# Nanobody design against a Vibrio ribosomal-protein-S5p-alanine acetyltransferase

Target, ribosomal-protein-S5p-alanine acetyltransferase from Vibrio: MGAKRDAGFFQVDTWASKLLKLEELHRLGLAYYCLIFDADTKEMKGTVSFSNLVRFPFHSCNLGYSLAEDAQGQGYMRRALSMAIPYMFEYQNMHRIAASYMPHNKRSEAVLENMGFEREGFAKDYLLINGKWEDHILTSLHNPNWKQA

Starting nanobody, numbered sequentially along the chain: QVQLVESGGGVVQTGDSLMLSCTVSGHVDSDKWMGWFRQTPRKQREFVAAIKTSSGSTIYGNSVKGRFTVSRDNAKNMVYLRMNSLKPEDTAVYFCAVMRILPSPDVILVRLLYWGQGTQVTVSS

The two are predicted to dock like this:
Amino acid sequence: MGAKRDAGFFQVDTWASKLLKLEELHRLGLAYYCLIFDADTKEMKGTVSFSNLVRFPFHSCNLGYSLAEDAQGQGYMRRALSMAIPYMFEYQNMHRIAASYMPHNKRSEAVLENMGFEREGFAKDYLLINGKWEDHILTSLHNPNWKQA
Amino acid sequence: QVQLVESGGGVVQTGDSLMLSCTVSGHVDSDKWMGWFRQTPRKQREFVAAIKTSSGSTIYGNSVKGRFTVSRDNAKNMVYLRMNSLKPEDTAVYFCAVMRILPSPDVILVRLLYWGQGTQVTVSS
């Protein structure tokens, strides 16, 4: 046991506890978390996550993603989603993937539109971000090949 | 169910070498990758290295390539990370993980399946 934390101080980020929670959700089939790397340089460029998986009667999940600042505008997210979304439709038999973005977030808008997501609503004061409740545009993508189990 | 336990962390000096070990309990399919990522005190999770269970093919993060080596012992069901020429920026909690890797010509997508509690490595100036 080389690593030891002092009882009264948590100087290290609580990342270990976040990883344990994510692992539990993954084992229960409630979340899927993916890392994006450049195939040539092997540099990490971002993440893709599917969360809030609900089976019957919704068969739906929520898409989240992020890119490193130096990875923006280079197509990494589009290429990653072109692999990850089919996995969720084909192997996890999801009917619907939901994603939302703040109205001024043109990067997210472009990514979701390029992947075929369609706007279905507007959510007022949807998420608390930096101390302010922010509006979001709601979108979804549907599985044309969903199978009744 | 797969469980992973890391060991071998500690406090070392700049320029030192250290080897981390990961004991893997449970079955890991031959098409999966096993390896390491790390969490620094103020940074998000970084990919370090991985090795494919079946072929022994390896992938390294850019910041550790040439200094770190990932390897495995199938008979003992163990994964290792040999870290040479350590720098203060290598200070982190190191996590062993099992992952699925989906390659393409442009992008590699890594899905994390299992990971351990981590082991602390501290590199002094």
């Amino acid at each position: 046991m080389g690593a030891k934390r002092d009882a009264g101080f948590f100087q290290v980020d609580t990342w270990a506890s976040k990883l344990l929670k994510l692992e539990e959700l993954h084992r229960l089939g409630l979340a899927y978390y993916c890392l994006i790397f450049d195939a040539d340089t092997k540099e990490m460029k971002g993440t893709v996550s599917f969360s809030n998986l609900v089976r019957f009667p919704f068969h739906s999940c929520n898409l989240g993603y992020s890119l490193a600042e130096d990875a923006q505008g280079q197509g990494y997210m589009r290429r990653a989603l072109s692999m990850a979304i089919p996995y969720m439709f084909e192997y996890q038999n999801m009917h619907r993937i939901a994603a939302s973005y703040m109205p001024h977030n043109k990067r997210s808008e472009a990514v979701l539109e390029n992947m075929g997501f369609e706007r279905e609503g507007f959510a007022k004061d949807y998420l608390l971000i930096n101390g302010k409740w922010e509006d979001h545009i709601l979108t979804s993508l549907h599985n044309p090949n969903w199978k009744q189990a | 169910q797969v469980q992973l336990v890391e060991s071998g962390g500690g406090v070392v000096q700049t320029g030192d070498s250290l080897m981390l070990s990961c004991t893997v309990s449970g079955h890991v399919d031959s098409d999966k990758w096993m390896g390491w990522f790390r969490q620094t005190p103020r940074k998000q999770r970084e990919f370090v290295a991985a090795i494919k269970t079946s072929s022994g093919s390896t992938i390294y993060g850019n910041s550790v390539k040439g200094r770190f080596t990932v390897s495995r012992d199938n008979a003992k069901n163990m994964v290792y990370l040999r870290m040479n020429s350590l720098k203060p920026e290598d200070t982190a909690v190191y996590f062993c993980a099992v992952m699925r890797i989906l390659p393409s010509p442009d992008v590699i997508l890594v899905r994390l399946l299992y990971w351990g509690q981590g082991t602390q490595v501290t590199v002094s100036s």

Every structure and binding outcome described here was predicted by computation, not measured.

## 1. Mutant D106N, V110F

In the binder's CDR3, Asp106 formed a salt bridge with target Arg79 and a backbone hydrogen bond with Ala39. Val110 bonded to the target's Leu35 backbone and lay against its Phe37. Put simply, the pair was predicted to make the binder stick less tightly, so the starting design remained the parent. Phe110 kept valine's contacts, but neutral Asn106 lost Arg79. The missing charge was the likeliest cause, although phenylalanine may have contributed.

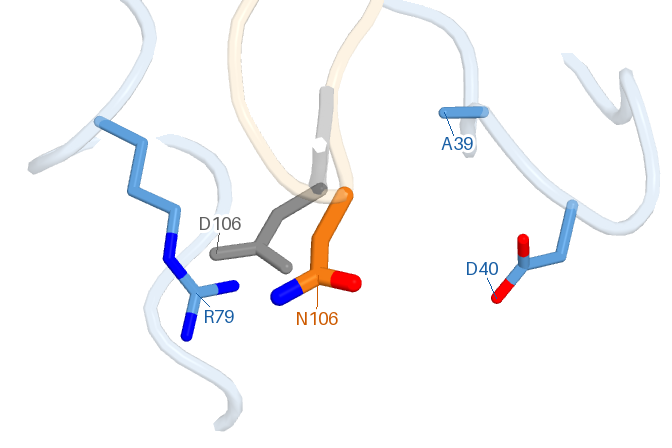
D106N beside target Ala39, Asp40 and Arg79, with the old side chain gray, the new one orange and target residues blue. The close-ups each come from a single predicted structure, whose polar contacts are dashed; the description keeps to bonds found in a majority of the models.

## 2. Mutant S104V, I108V, V110W

Binder Ser104 only grazed target Ala39 and Met83. Ile108 paired with the target's Phe37 backbone and touched Ala39 and Lys42, while Val110 rested on that same Phe37. This variant was predicted to leave the binder far less able to bind, and was dropped. No reliable pose emerged. A bulky tryptophan may have disrupted the backbone pairing, but the three effects could not be separated.

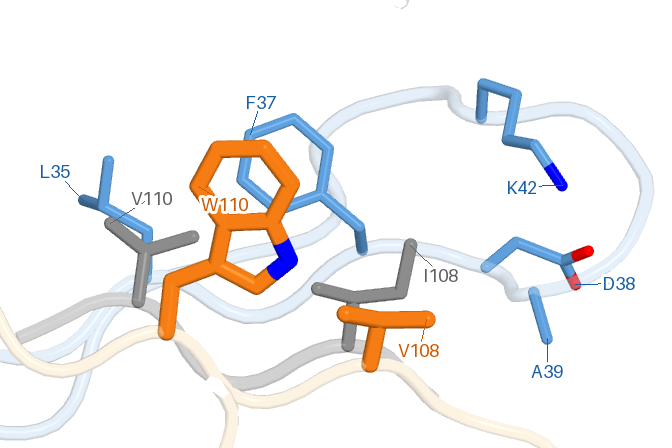
I108V and V110W with target Leu35, Phe37, Asp38, Ala39 and Lys42.

## 3. Mutant I59D, D106E

Ile59, in CDR2, leaned on target Lys42, and Asp106 paired with target Arg79. With both mutations made, the binder was expected to grip more tightly, and this mutant became the parent. Asp59 formed a salt bridge with Lys42, while Glu106 kept the Arg79 bridge and the Ala39 backbone bond. Binder Gln39 also gained a hydrogen bond to the target's Trp15 backbone. The added charge pair and glutamate's longer reach could both have helped.

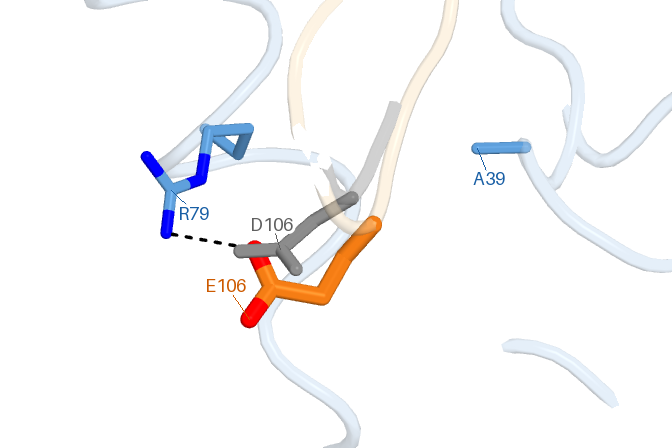
D106E with target Ala39 and Arg79.

## 4. Mutant I108P, R111K

Binder Ile108 paired with the target's Phe37 backbone. Arg111 lay against target Tyr32, Cys34 and Tyr87, hydrogen-bonding to the last. Our model estimated that these mutations greatly diminished binding, and the parent stayed. The complex could not be placed with confidence. Proline lacks the amide hydrogen used in strand pairing, making it the stronger suspect, though lysine was not tested alone.

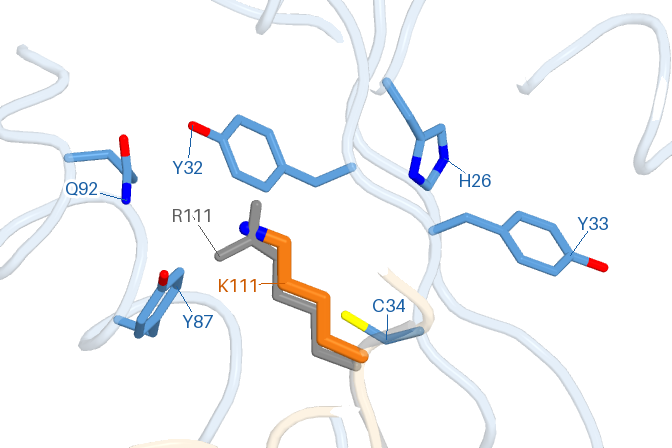
R111K with target His26, Tyr32, Tyr33, Cys34, Tyr87 and Gln92.

## 5. Mutant V28I, E106D

Val28, in CDR1, had no lasting contact with the target, whereas Glu106 engaged target Ala39 and Arg79. In short, the modelled binder stuck less tightly, and neither mutation was kept. Ile28 also made no steady contact. Asp106 retained the salt bridge, but hydrogen bonds from binder Gln39 and Gln117 to target Trp15 and Glu23 disappeared. Glutamate's extra length may have let the binder seat better, although an effect of V28I could not be excluded.

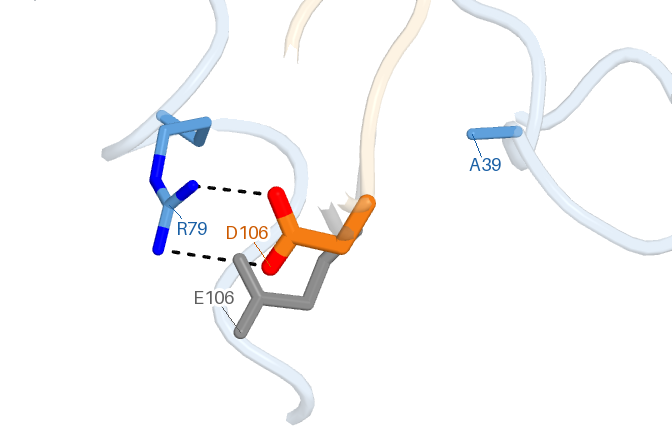
E106D with target Ala39 and Arg79.

## 6. Mutant P103R

Pro103, in CDR3, just brushed target Met83. The P103R variant was predicted to be about as able to bind as the parent, which was retained. Arginine likewise only brushed Met83, and some framework contacts with target Phe10 and Trp15 lapsed. The position seemed too peripheral for this change to matter much.

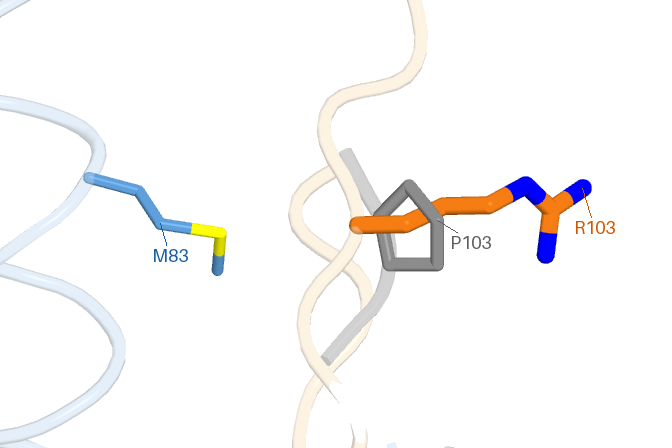
P103R with target Met83.

## 7. Mutant V107D, L109V, Y114E

Binder Val107 sat against Tyr76, Arg79 and Met83 on a target helix, and Leu109 nestled among Cys34, Met83 and Ala84. Tyr114 skimmed target His26. With these mutations, the computed grip was much looser than the parent's, and they were discarded. There was no dependable pose to inspect. Placing a charge against a largely nonpolar patch while shortening Leu109 probably undermined the packing, but no single mutation could be blamed.

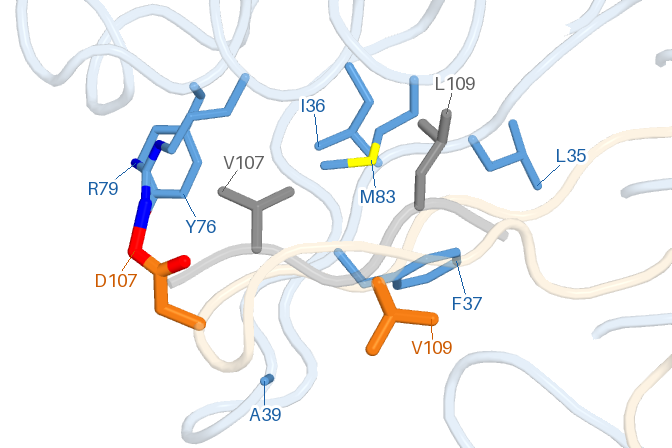
V107D and L109V with target Leu35, Ile36, Phe37, Ala39, Tyr76, Arg79 and Met83.

## 8. Mutant R100Q, L109I

In CDR3, Arg100 rested on target Tyr87, and Leu109 occupied the hollow formed by Cys34, Met83 and Ala84. Our model estimated that the pair diminished binding, leaving the parent unchanged. Gln100 made no steady contact, and Ile109 exchanged Ala84 for Ala80. Either the lost tyrosine contact or isoleucine's branching close to the backbone could have been responsible.

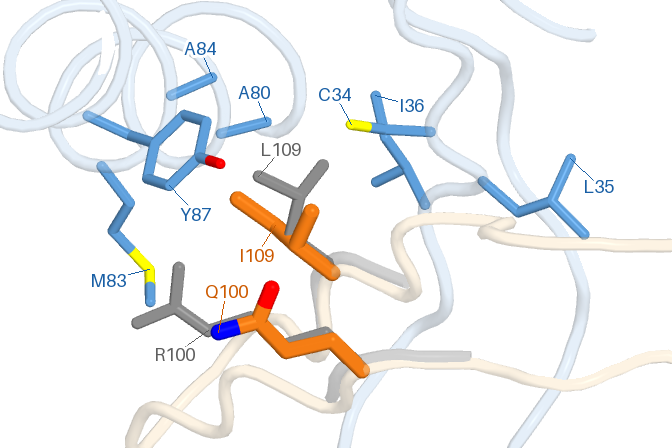
L109I and R100Q with target Cys34, Leu35, Ile36, Ala80, Met83, Ala84 and Tyr87.

## 9. Mutant L109W

Here the binder's Leu109, lodged between the target strand at Cys34 and the helix at Met83 and Ala84, changed alone. Put simply, L109W was predicted to make the binder stick far less tightly, and it was set aside. No trustworthy pose was found. The hollow was probably too small for an indole ring. With the valine and isoleucine mutants, this suggested a site that selected for shape as well as hydrophobicity.

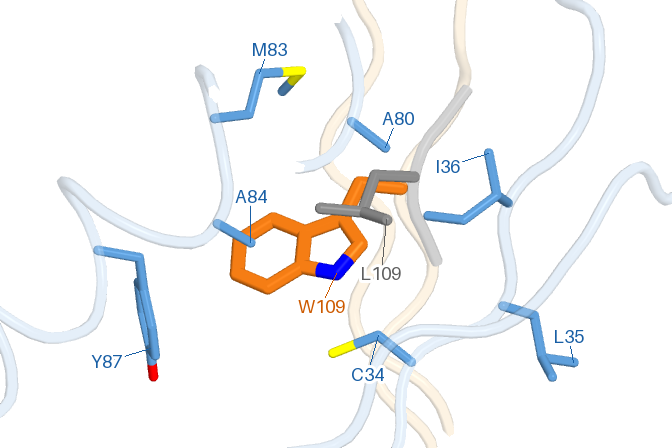
L109W with target Cys34, Leu35, Ile36, Ala80, Met83, Ala84 and Tyr87.

## 10. Mutant L112D

Binder Leu112 paired with the target's Tyr33 backbone and lay against Tyr33 and Leu35. The L112D variant was predicted to be much less able to bind, and was not carried forward. Aspartate gave up those contacts for a hydrogen bond to target His26, and the binder's framework Phe37 lost touch with Trp15 and Leu35. One polar bond apparently could not repay the cost of putting a carboxylate on this hydrophobic surface.

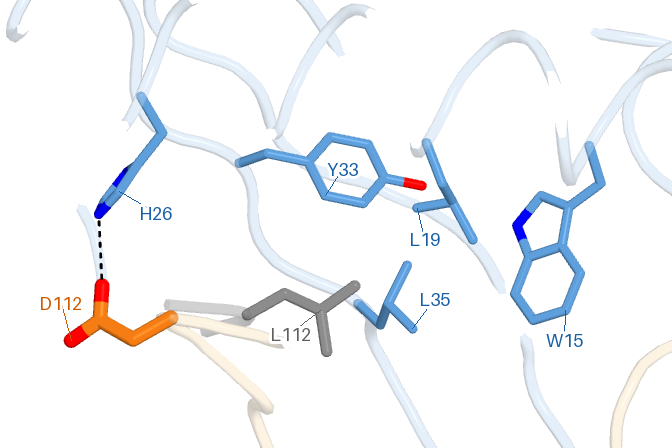
L112D with target Trp15, Leu19, His26, Tyr33 and Leu35.

## 11. Mutant T53I, S104D, I108L

Thr53, in CDR2, had no regular target contact, and Ser104 grazed target Ala39, Arg79 and Met83. Ile108 bonded to the target's Phe37 backbone and touched Ala39 and Lys42. Once all three were changed, the binder was expected to grip more tightly, and this mutant became the parent. Asp104 settled against Met83 and gave Arg79 a second salt bridge. Leu108 kept isoleucine's contacts, and Ile53 made no steady ones. The new bridge was the most visible explanation, though it was never isolated.

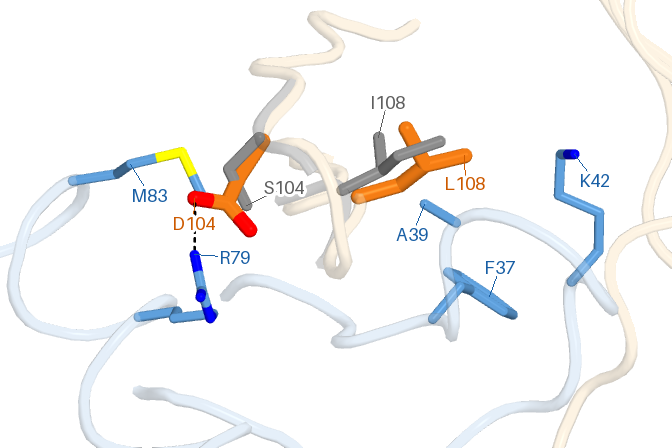
I108L and S104D with target Phe37, Ala39, Lys42, Arg79 and Met83.

## 12. Mutant L113Y

Leu113, near the end of CDR3, made only glancing contact with target His26. Our model estimated that L113Y weakened binding, so leucine stayed. Tyrosine merely skimmed His26 and Tyr87, while binder Asp59 lost its packing against target Lys42. These small shifts did not clearly explain the result.

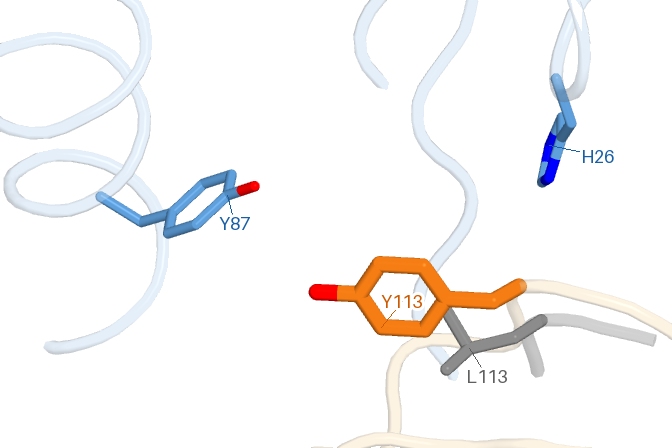
L113Y with target His26 and Tyr87.

## 13. Mutant V110A

Binder Val110 was hydrogen-bonded to the target's Leu35 backbone, with its side chain on the target's Phe37. In short, V110A made the modelled binder stick less tightly, and it was dropped. Alanine kept both contacts, and binder Leu112 even regained its pairing with target Tyr33. The contacts therefore gave no explanation, though a lone methyl group probably covered less of the ring and favored a strand less than valine did.

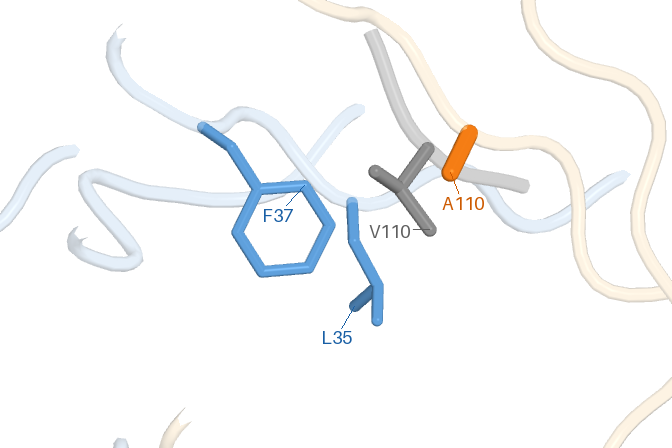
V110A with target Leu35 and Phe37.

## 14. Mutant L108Y

Binder Leu108 paired with the target's Phe37 backbone and lay against Ala39 and Lys42. The L108Y variant was predicted to be less able to bind, and the parent stood. Tyrosine preserved all three contacts, so the cause was not evident. A rigid ring may have fitted beside this target loop less comfortably than an aliphatic chain.

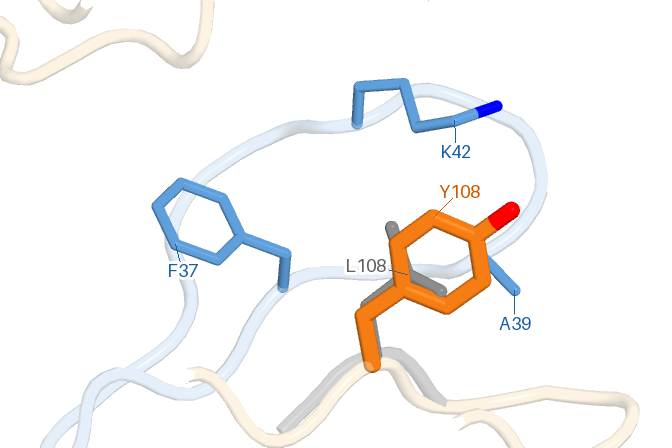
L108Y with target Phe37, Ala39 and Lys42.

## 15. Mutant R111I

Binder Arg111 lay along target Tyr32 and Cys34 and hydrogen-bonded to Tyr87. Once R111I was made, the binder was expected to grip more tightly than the parent, and the mutation was kept. Isoleucine lost the hydrogen bond but packed against Cys34 and Tyr87. Binder Arg100 also reached target Tyr91, and Arg45 bonded to Tyr33. A compact, strand-favoring hydrophobic residue apparently suited this surface better than a long charged one.

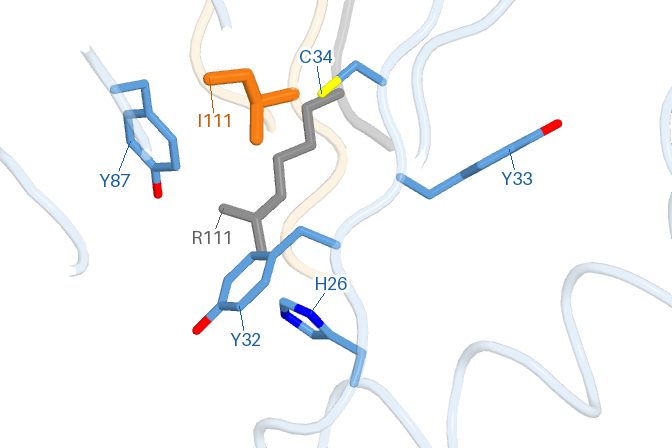
R111I with target His26, Tyr32, Tyr33, Cys34 and Tyr87.

## The best design

Mutant 15 was the best overall, carrying T53I, I59D, S104D, D106E, I108L and R111I. It was predicted to bind far better than the starting design, with a confidently modelled interface.

Final sequence: QVQLVESGGGVVQTGDSLMLSCTVSGHVDSDKWMGWFRQTPRKQREFVAAIKISSGSTDYGNSVKGRFTVSRDNAKNMVYLRMNSLKPEDTAVYFCAVMRILPDPEVLLVILLYWGQGTQVTVSS

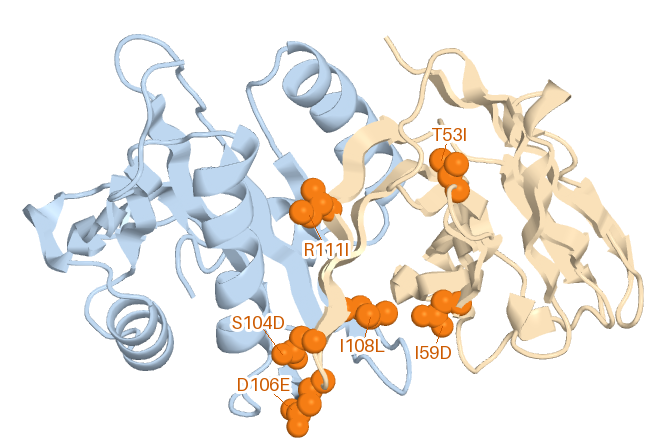
The whole final complex, with the target pale blue, the binder pale orange and side chains that differ from the start as orange spheres.

## What this target wants

The predictions favored a CDR3 running along the target's strand, with the backbones of binder residues 106, 108, 110 and 112 bonded to target Ala39, Phe37, Leu35 and Tyr33. This stretch did best with medium-sized aliphatic side chains: Val107, Leu108, Leu109, Val110, Ile111 and Leu112. Acidic residues were favored beside the target's positive charges, with Asp104 and Glu106 at Arg79, and Asp59 at Lys42, although each arrived with other mutations. Binder Arg100 covered target Tyr87 and Tyr91. Framework residues Gln39, Arg45, Phe95 and Trp115 lay along the target helix from Trp15 to His26, but were never varied.

The clearest predicted liabilities were tryptophan at 109 and aspartate at 112, with smaller penalties for tyrosine at 108 or 113 and alanine at 110. Combined mutants also argued, less certainly, against proline at 108, a charge at 107, aromatic rings at 110 and losing the acid at 106.